The binder covered a largely helical, hydrophobic surface of an ArsR-type helix-turn-helix protein from Bosea, made up of a stretch near the N-terminus and the long C-terminal helical region. The starting design was a 93-residue minibinder with four helices.

Target: MSIADQAAGHAGRNALVFAALGDPTRLGIIMRLGARGPLSTMSLTSATQLSRQAIAKHLRALEDADLVHGKRGGRDKVWELRTERLEDVGAYLAQISAQWDRALGRLRDFVELERP

Starting binder: SKKRRKILKVLRKIARENKKEPEEPGFLNFFSKLKKAGRKSELGQQLIAILTSDDDDDDDDDELASIIEELSDMASPFGGEFEKVVDNFEKLQ

Predicted structure:
């Protein structure tokens, strides 16, 4: 597998994260896990008007995007945030933002230089 | 020129966005970066629209054309899913 294929894989993984977070319920789950720490499926379900089955499906989608992981914590599965994954996506966003800043700097210089 | 005034107005908005410091610790720092990137993308699209408008004042400048091409090349990486996430996050605020 080439370096270019690996870079394309990173872009695909980041797109999967954005697709997973594009649902308001899934985004809400992420926010709650970040604020409260690990929570059971039952606790996450009780915070919504959705069925347990619906919440479980959302959690599976988040797990497929590598945003959460679940482990047995007694009678119910306990879910926690994979913060390293979010940090990686954040670094990607920062990299793109820096590229923007360079181009905008060129534009600012161009516009300000033409104003004697 | 009127076009240059519009450009400078948008650039000031972007500069204000860049000066906002992330105030969120830990995992919320990601959402601060997401919000900043989303606002910058929105303002960048406004800038590209101004730069490519029917106003003929600076359309034939080679340096400006090069800058427009660079900005346009960067606009596509964010995609519609990214914008959806930004919109949803802002609604939860």
């Amino acid at each position: 597998m080439s370096i270019a294929d690996q870079a394309a894989g990173h872009a695909g993984r980041n797109a999967l994260v954005f697709a997973a977070l594009g649902d308001p319920t899934r985004l809400g789950i992420i926010m709650r896990l970040g604020a409260r720490g690990p929570l059971s499926t039952m606790s996450l379900t009780s915070a919504t008007q959705l069925s347990r089955q619906a919440i479980a499906k959302h959690l599976r989608a988040l797990e497929d995007a590598d945003l959460v992981h679940g482990k047995r914590g007694g009678r119910d599965k306990v879910w926690e945030l994979r913060t390293e994954r979010l940090e990686d996506v954040g670094a990607y966003l920062a990299q793109i933002s820096a590229q923007w800043d360079r181009a905008l700097g060129r534009l600012r210089d161009f516009v300000e230089l033409e104003r004697p | 020129s009127k076009k240059r005034r519009k450009i400078l107005k948008v650039l000031r908005k972007i500069a204000r966005e860049n000066k906002k410091e992330p105030e969120e610790p830990g995992f919320l720092n990601f959402f601060s970066k997401l919000k900043k990137a989303g606002r910058k993308s929105e303002l960048g699209q406004q800038l590209i629209a101004i730069l490519t408008s029917d106003d003929d004042d600076d359309d034939d400048d080679d340096e400006l054309a090069s800058i427009i091409e660079e900005l346009s090349d960067m606009a596509s990486p964010f995609g519609g899913e990214f914008e959806k996430v930004v919109d949803n996050f802002e609604k939860l605020q």

All structures and outcomes here come from predictions of the interface, and no affinity was measured. Each variant was compared with the reference, the best design up to that point. Mutations always refer to the binder, and target residues are identified as such.

F30->K ranked far worse than the starting design. In helix 2, F30 had filled a hydrophobic patch formed by target L21, L86, V89 and L93. The lysine kept L86 and reached target E87 but left the rest of the patch. A flexible, charged side chain probably could not replace the ring on so nonpolar a surface.

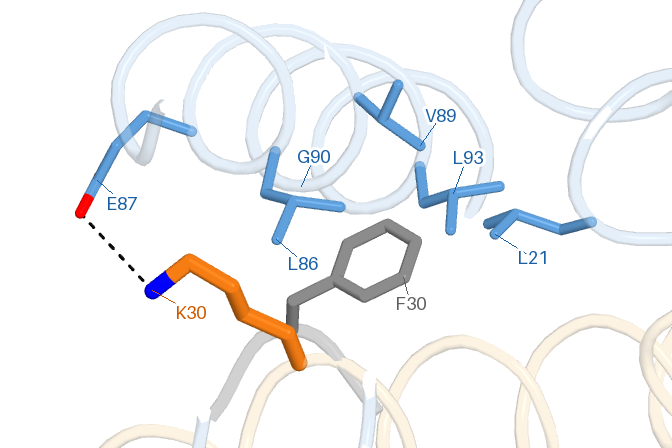
F30->K near target L21, L86, E87, V89 and L93, with the old side chain gray, the new one orange and target residues blue. These views use one predicted model apiece and draw its polar contacts as dashes; only those that persist from model to model count as bonds in the text.

With F30->Y + L34->A + E81->A + F89->M, predicted affinity fell sharply. Although aromatic, Y30 also left target L21, V89 and L93, perhaps because its hydroxyl suited the patch poorly. A34 lost target F18 and only grazed L93, A81 lost target A19, and M89 moved from target M31 to L27. Any of these could have contributed.

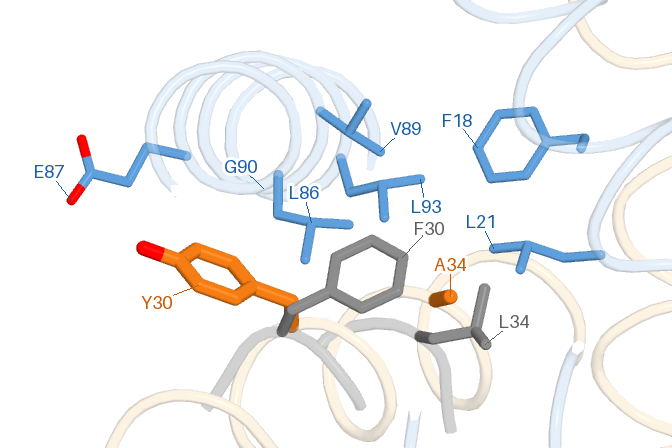
F30->Y and L34->A with target F18, L21, L86, V89 and L93.

L11->Y + L51->D + E63->W + F82->I scored below the reference. Y11 and I82 kept their predecessors' partners. D51, however, put a charge where leucine had met target L107, and that contact disappeared. W63 stayed on target F110 but gave up the salt bridge to target R106. These losses seemed the likelier causes.

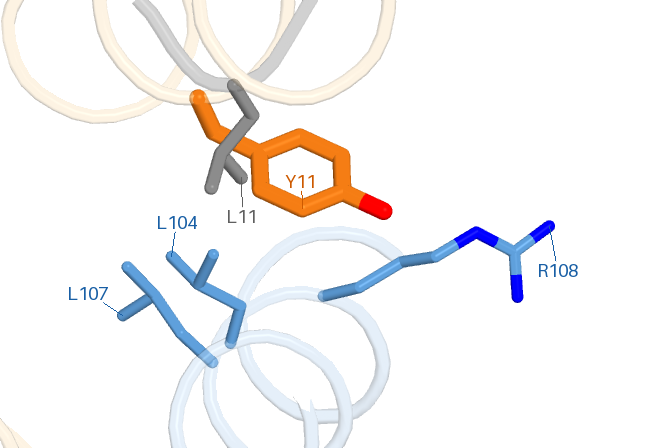
L11->Y beside target L104, L107 and R108.

L11->I made no appreciable difference. This helix 1 side chain remained against target R108 and exchanged target L104 for L107, apparently an even trade between nonpolar neighbors. The starting design remained the reference.

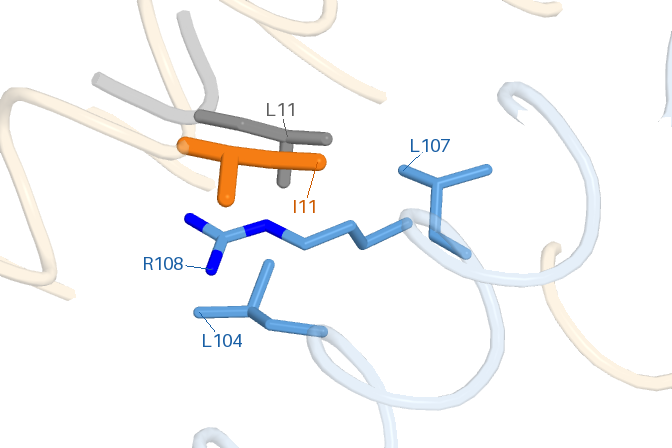
L11->I among target L104, L107 and R108.

A37->V ranked better. The alanine in helix 2 had scarcely reached target L93, whereas valine rested against both L93 and target S97. Its extra methyl groups probably filled spare room at the interface without bringing in a polar group. This variant became the reference.

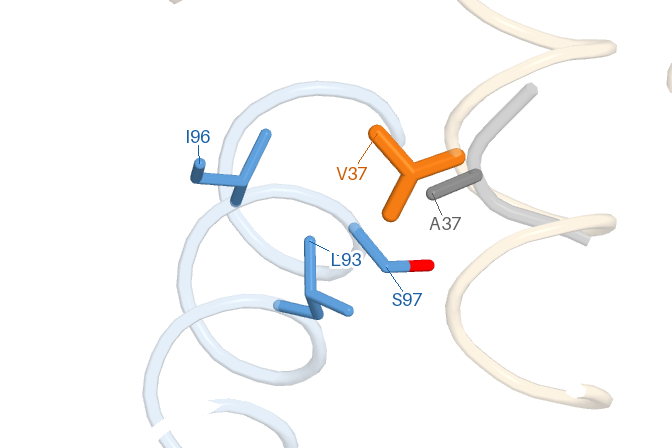
A37->V facing target L93, I96 and S97.

I14->V left the ranking essentially unchanged and was not adopted. The shorter side chain in helix 1 still met target L104, suggesting that isoleucine's additional carbon was dispensable.

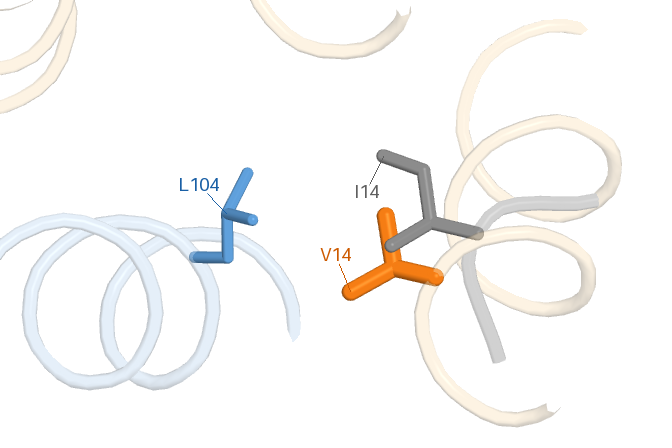
I14->V next to target L104.

The modelled interface improved with I14->V + S41->K + F78->L + E81->D. K41 in helix 2 lay against target W100, which serine had hardly reached, and a lysine's long aliphatic stem suits an indole ring. In the loop before helix 4, L78 kept target I96 but lost F18 and Y92, while D81 preserved the contacts with target F18 and A19. Since I14->V alone had been neutral, the gain probably involved the other mutations, though none was isolated. All four were carried forward.

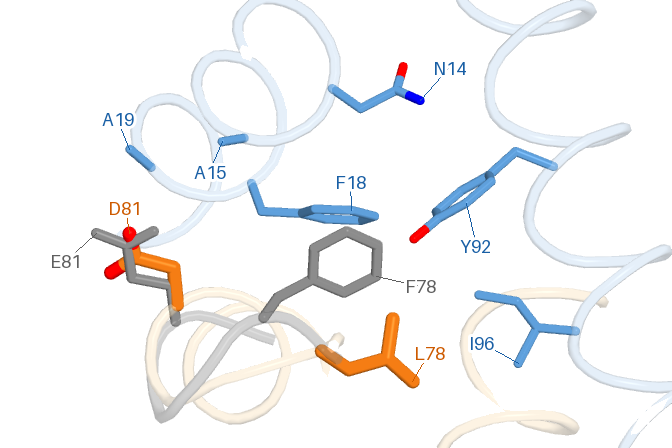
F78->L and E81->D near target F18, A19, Y92 and I96.

L8->R + K40->V + D61->S + V85->K scored far below the new reference. V40 retained target W100 but could form neither the hydrogen bond to target S97 nor the salt bridge to target D101. In helix 4, K85 withdrew from target F18 and L21, where valine had supplied a compact hydrophobic surface. R8 and S61 kept their partners, so positions 40 and 85 were the stronger suspects.

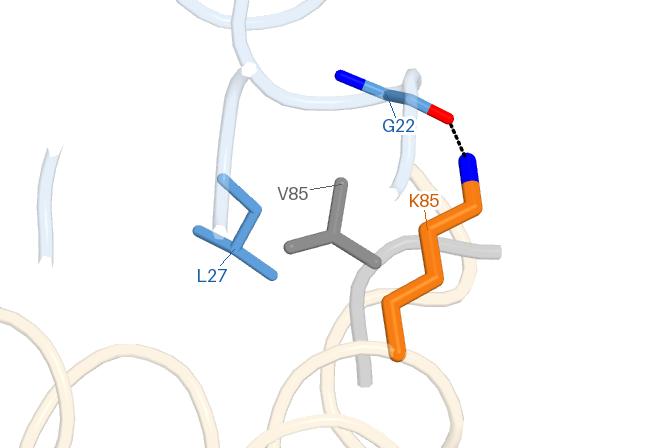
V85->K near target G22 and L27, with the old binder superposed on the new pose.

R4->N + L28->G + L34->Y + D81->K was expected to hurt binding. N4 lost the arginine's hydrogen bond to the backbone of target V111, and K81 shifted from target F18 and A19 to G22. G28 gave up only a marginal contact, though glycine may have loosened helix 2. Y34 added target F18, evidently without rescuing the combination.

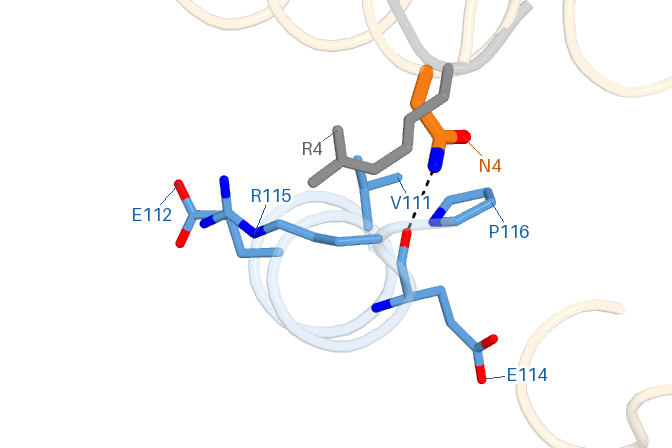
R4->N beside target V111, E112, E114 and R115.

The modelled interface deteriorated with L11->H + K33->V + M74->W + L92->V. H11 kept the leucine's neighbors but placed a polar ring against target L104 and L107. V33 traded target G90 and A94 for L93, and W74 traded target Q99 and A103 for I96. V92 no longer reached target L27. No single cause stood out.

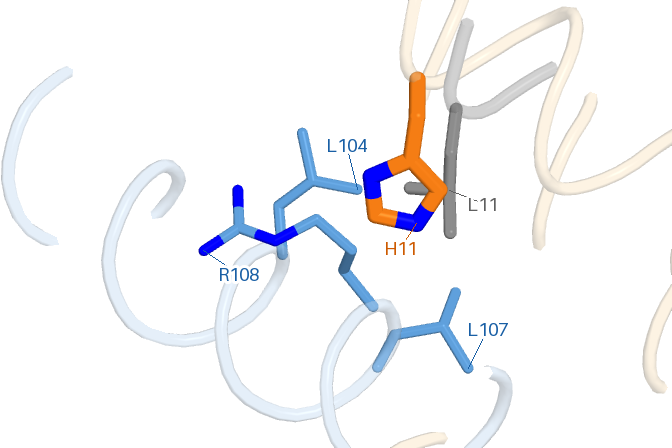
L11->H against target L104, L107 and R108.

L28->I + K41->W + I67->V + L92->S also ranked worse. Shortening position 67 in helix 3 removed its contact with target F110, and the polar S92 left target L27 for M31. W41 met only target W100, as lysine had, and I28 made no lasting contact. Reduced hydrophobic coverage was a plausible explanation.

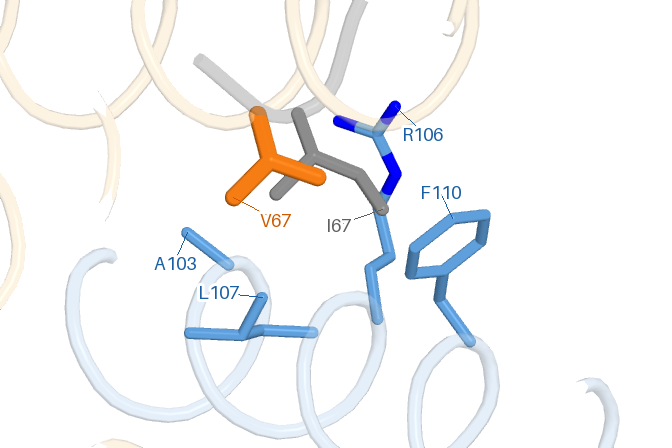
I67->V near target A103, R106, L107 and F110.

Predicted affinity rose with A15->D + E70->D + M74->Q + P77->V. D15 gave helix 1 a new salt bridge to target R108. In helix 3, D70 kept the bridge to target R106, Q74 added a hydrogen bond to target Q99 while staying on W100, and V77 reached target I96, which proline had not. Together these apparently outweighed lost contacts, including those with target A103 and the bridge from binder E63 to R106. The set became the reference.

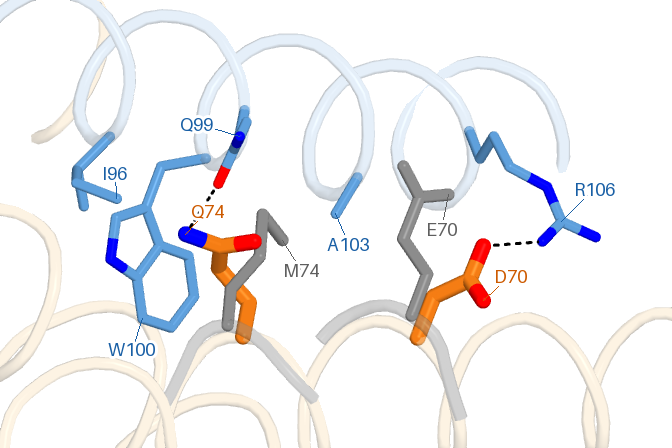
M74->Q and E70->D with target I96, Q99, W100, A103 and R106.

L11->I + N18->D + F31->H + L64->A ranked far worse. D18 lost the hydrogen bond to target D101, which would be expected to repel another carboxylate. H31 left target L27 and barely reached M31, both previously covered by phenylalanine. A64 still met target F110, with less side chain to offer. I11 lost target L104, but that mutation had earlier been neutral alone.

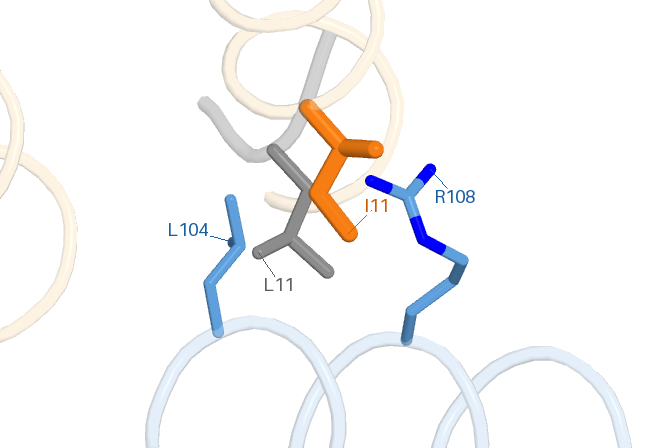
L11->I near target L104 and R108.

A large drop in predicted affinity followed N18->T + L64->F + L71->A + D81->I. T18 also failed to hold the hydrogen bond to target D101. A71 kept target W100 but lost A103 and L104, probably leaving helix 3 underpacked, and binder S66 lost its hydrogen bond to target R106. New contacts from F64 to target L107 and from I81 to target G22 did not make up the difference.

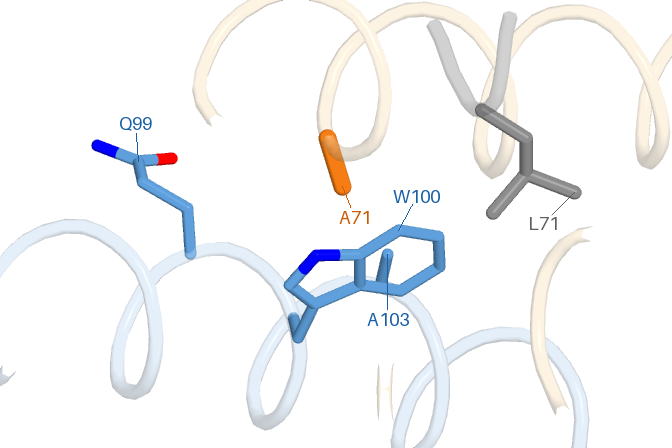
L71->A near target Q99, W100 and A103, with the old binder overlaid on the new pose.

L8->M scored level with the reference and was not kept. Methionine lay on target V111 just as leucine had, so either nonpolar side chain seemed adequate here.

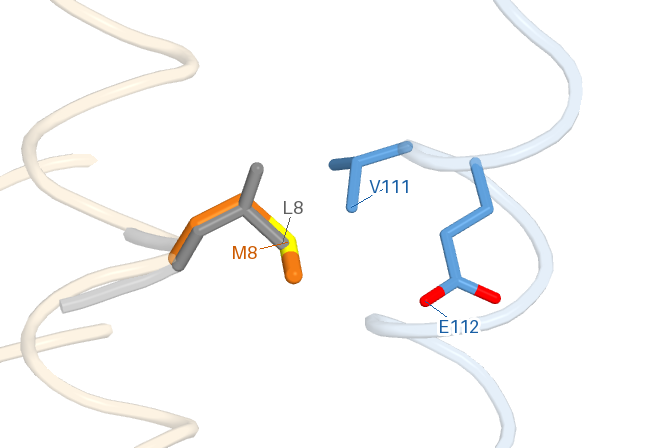
L8->M beside target V111 and E112.

N88->M likewise left the reference in place, with no clear change in rank. Asparagine in helix 4 had hydrogen-bonded to the backbone of target G22 and touched P24. Methionine spread over target G22, D23, P24 and L27, while binder K84 picked up a hydrogen bond to G22. The gains and the loss may have cancelled.

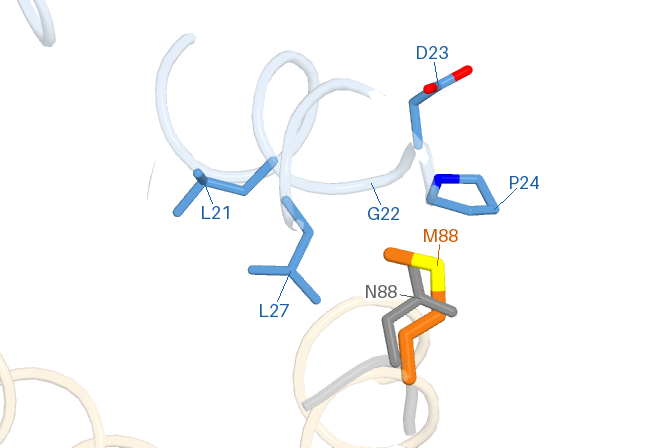
N88->M along target L21, G22, D23, P24 and L27.

F30->H + F31->V + K84->E + V85->T scored below the reference. Like lysine and tyrosine before it, H30 abandoned target L21, V89 and L93. The small V31 lost target L27 and most of its contact with M31. T85 gained a hydrogen bond to the backbone of target F18 and E84 settled against target G22, but these probably could not offset losing both phenylalanines.

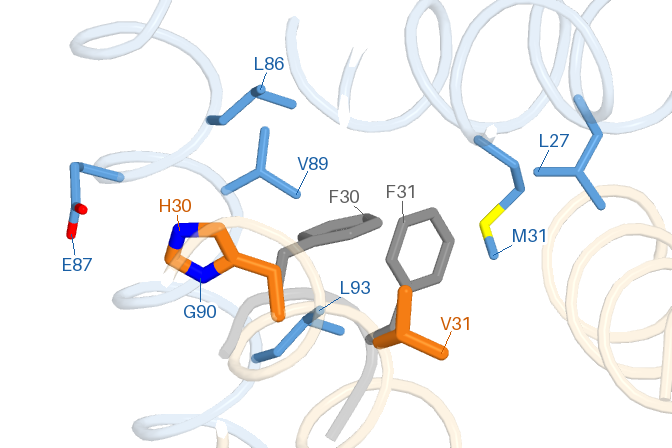
F30->H and F31->V with target L27, M31, L86, V89 and L93.

D61->S + L64->K + F82->Y + V85->I was predicted to hurt binding. F82 in helix 4 had touched target F18 and L93, whereas Y82 held neither, possibly because its hydroxyl was hard to bury. S61 drew back from target F110, and K64 placed a charged side chain on that ring. I85 preserved the valine's contacts.

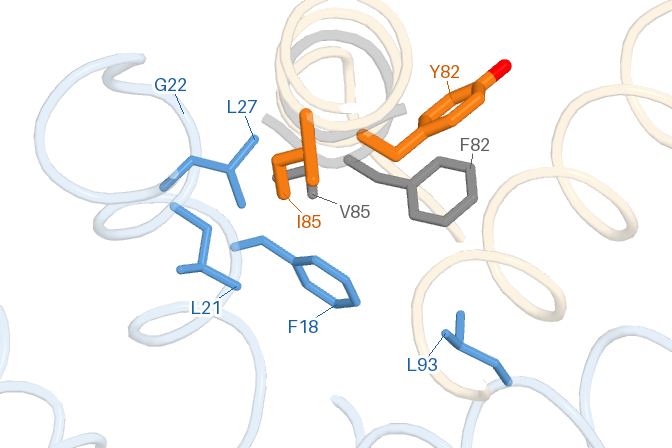
V85->I and F82->Y near target F18, L21, G22, L27 and L93.

With F27->R + K41->M + D70->E + V77->K, the modelled interface deteriorated. F27 in helix 2 had covered target I30, M31, G34 and L81, and arginine engaged none of them, making it the likeliest cause. M41 stayed on target W100, E70 kept the bridge to target R106 and regained A103, and K77 exchanged target I96 for a hydrogen bond to Q99.

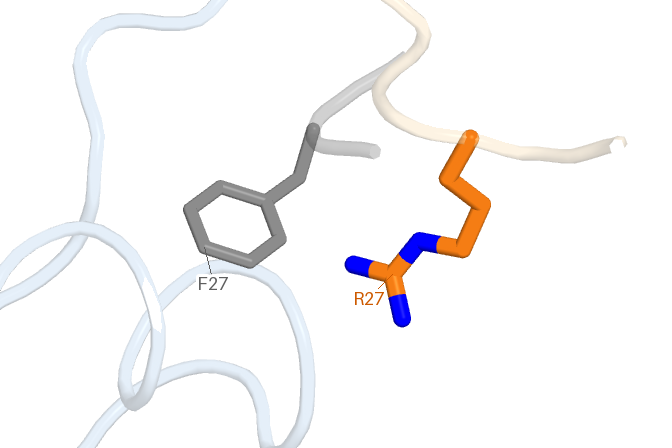
F27->R, with the old binder superposed on the new pose and no target residue near enough to draw.

The best design overall was therefore the reference carrying I14->V + A15->D + A37->V + S41->K + E70->D + M74->Q + P77->V + F78->L + E81->D. It ranked far better than the start, and its interface was predicted with confidence.

Final binder: SKKRRKILKVLRKVDRENKKEPEEPGFLNFFSKLKKVGRKKELGQQLIAILTSDDDDDDDDDELASIIEDLSDQASVLGGDFEKVVDNFEKLQ

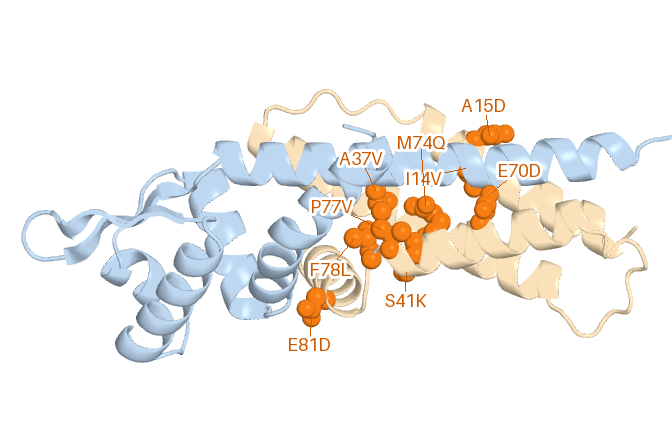
The final complex, with the target pale blue, the binder pale orange and side chains that differ from the start as orange spheres.

The predictions favored a broad hydrophobic core. The clearest case was binder F30 on target L21, L86, V89 and L93. Binder F27 and F31 around target M31, F82 and V85 on target F18, and L92 on target L27 also appeared to need nonpolar side chains, though they were changed only in combinations. Along the target's C-terminal region, valine was preferred to alanine at binder position 37, and binder L51, I67 and L71 covered the stretch from target W100 to F110. Conservative hydrophobic swaps were tolerated at binder positions 8, 11 and 14.

Around that core, the favored designs matched the target's polar groups: binder N18 and K40 to target D101, acidic side chains at binder positions 15 and 70 to target R108 and R106, and binder Q74 to target Q99. The predictions argued against putting charges or polar rings on the hydrophobic patches, shrinking side chains that filled them, or facing target D101 with another acid.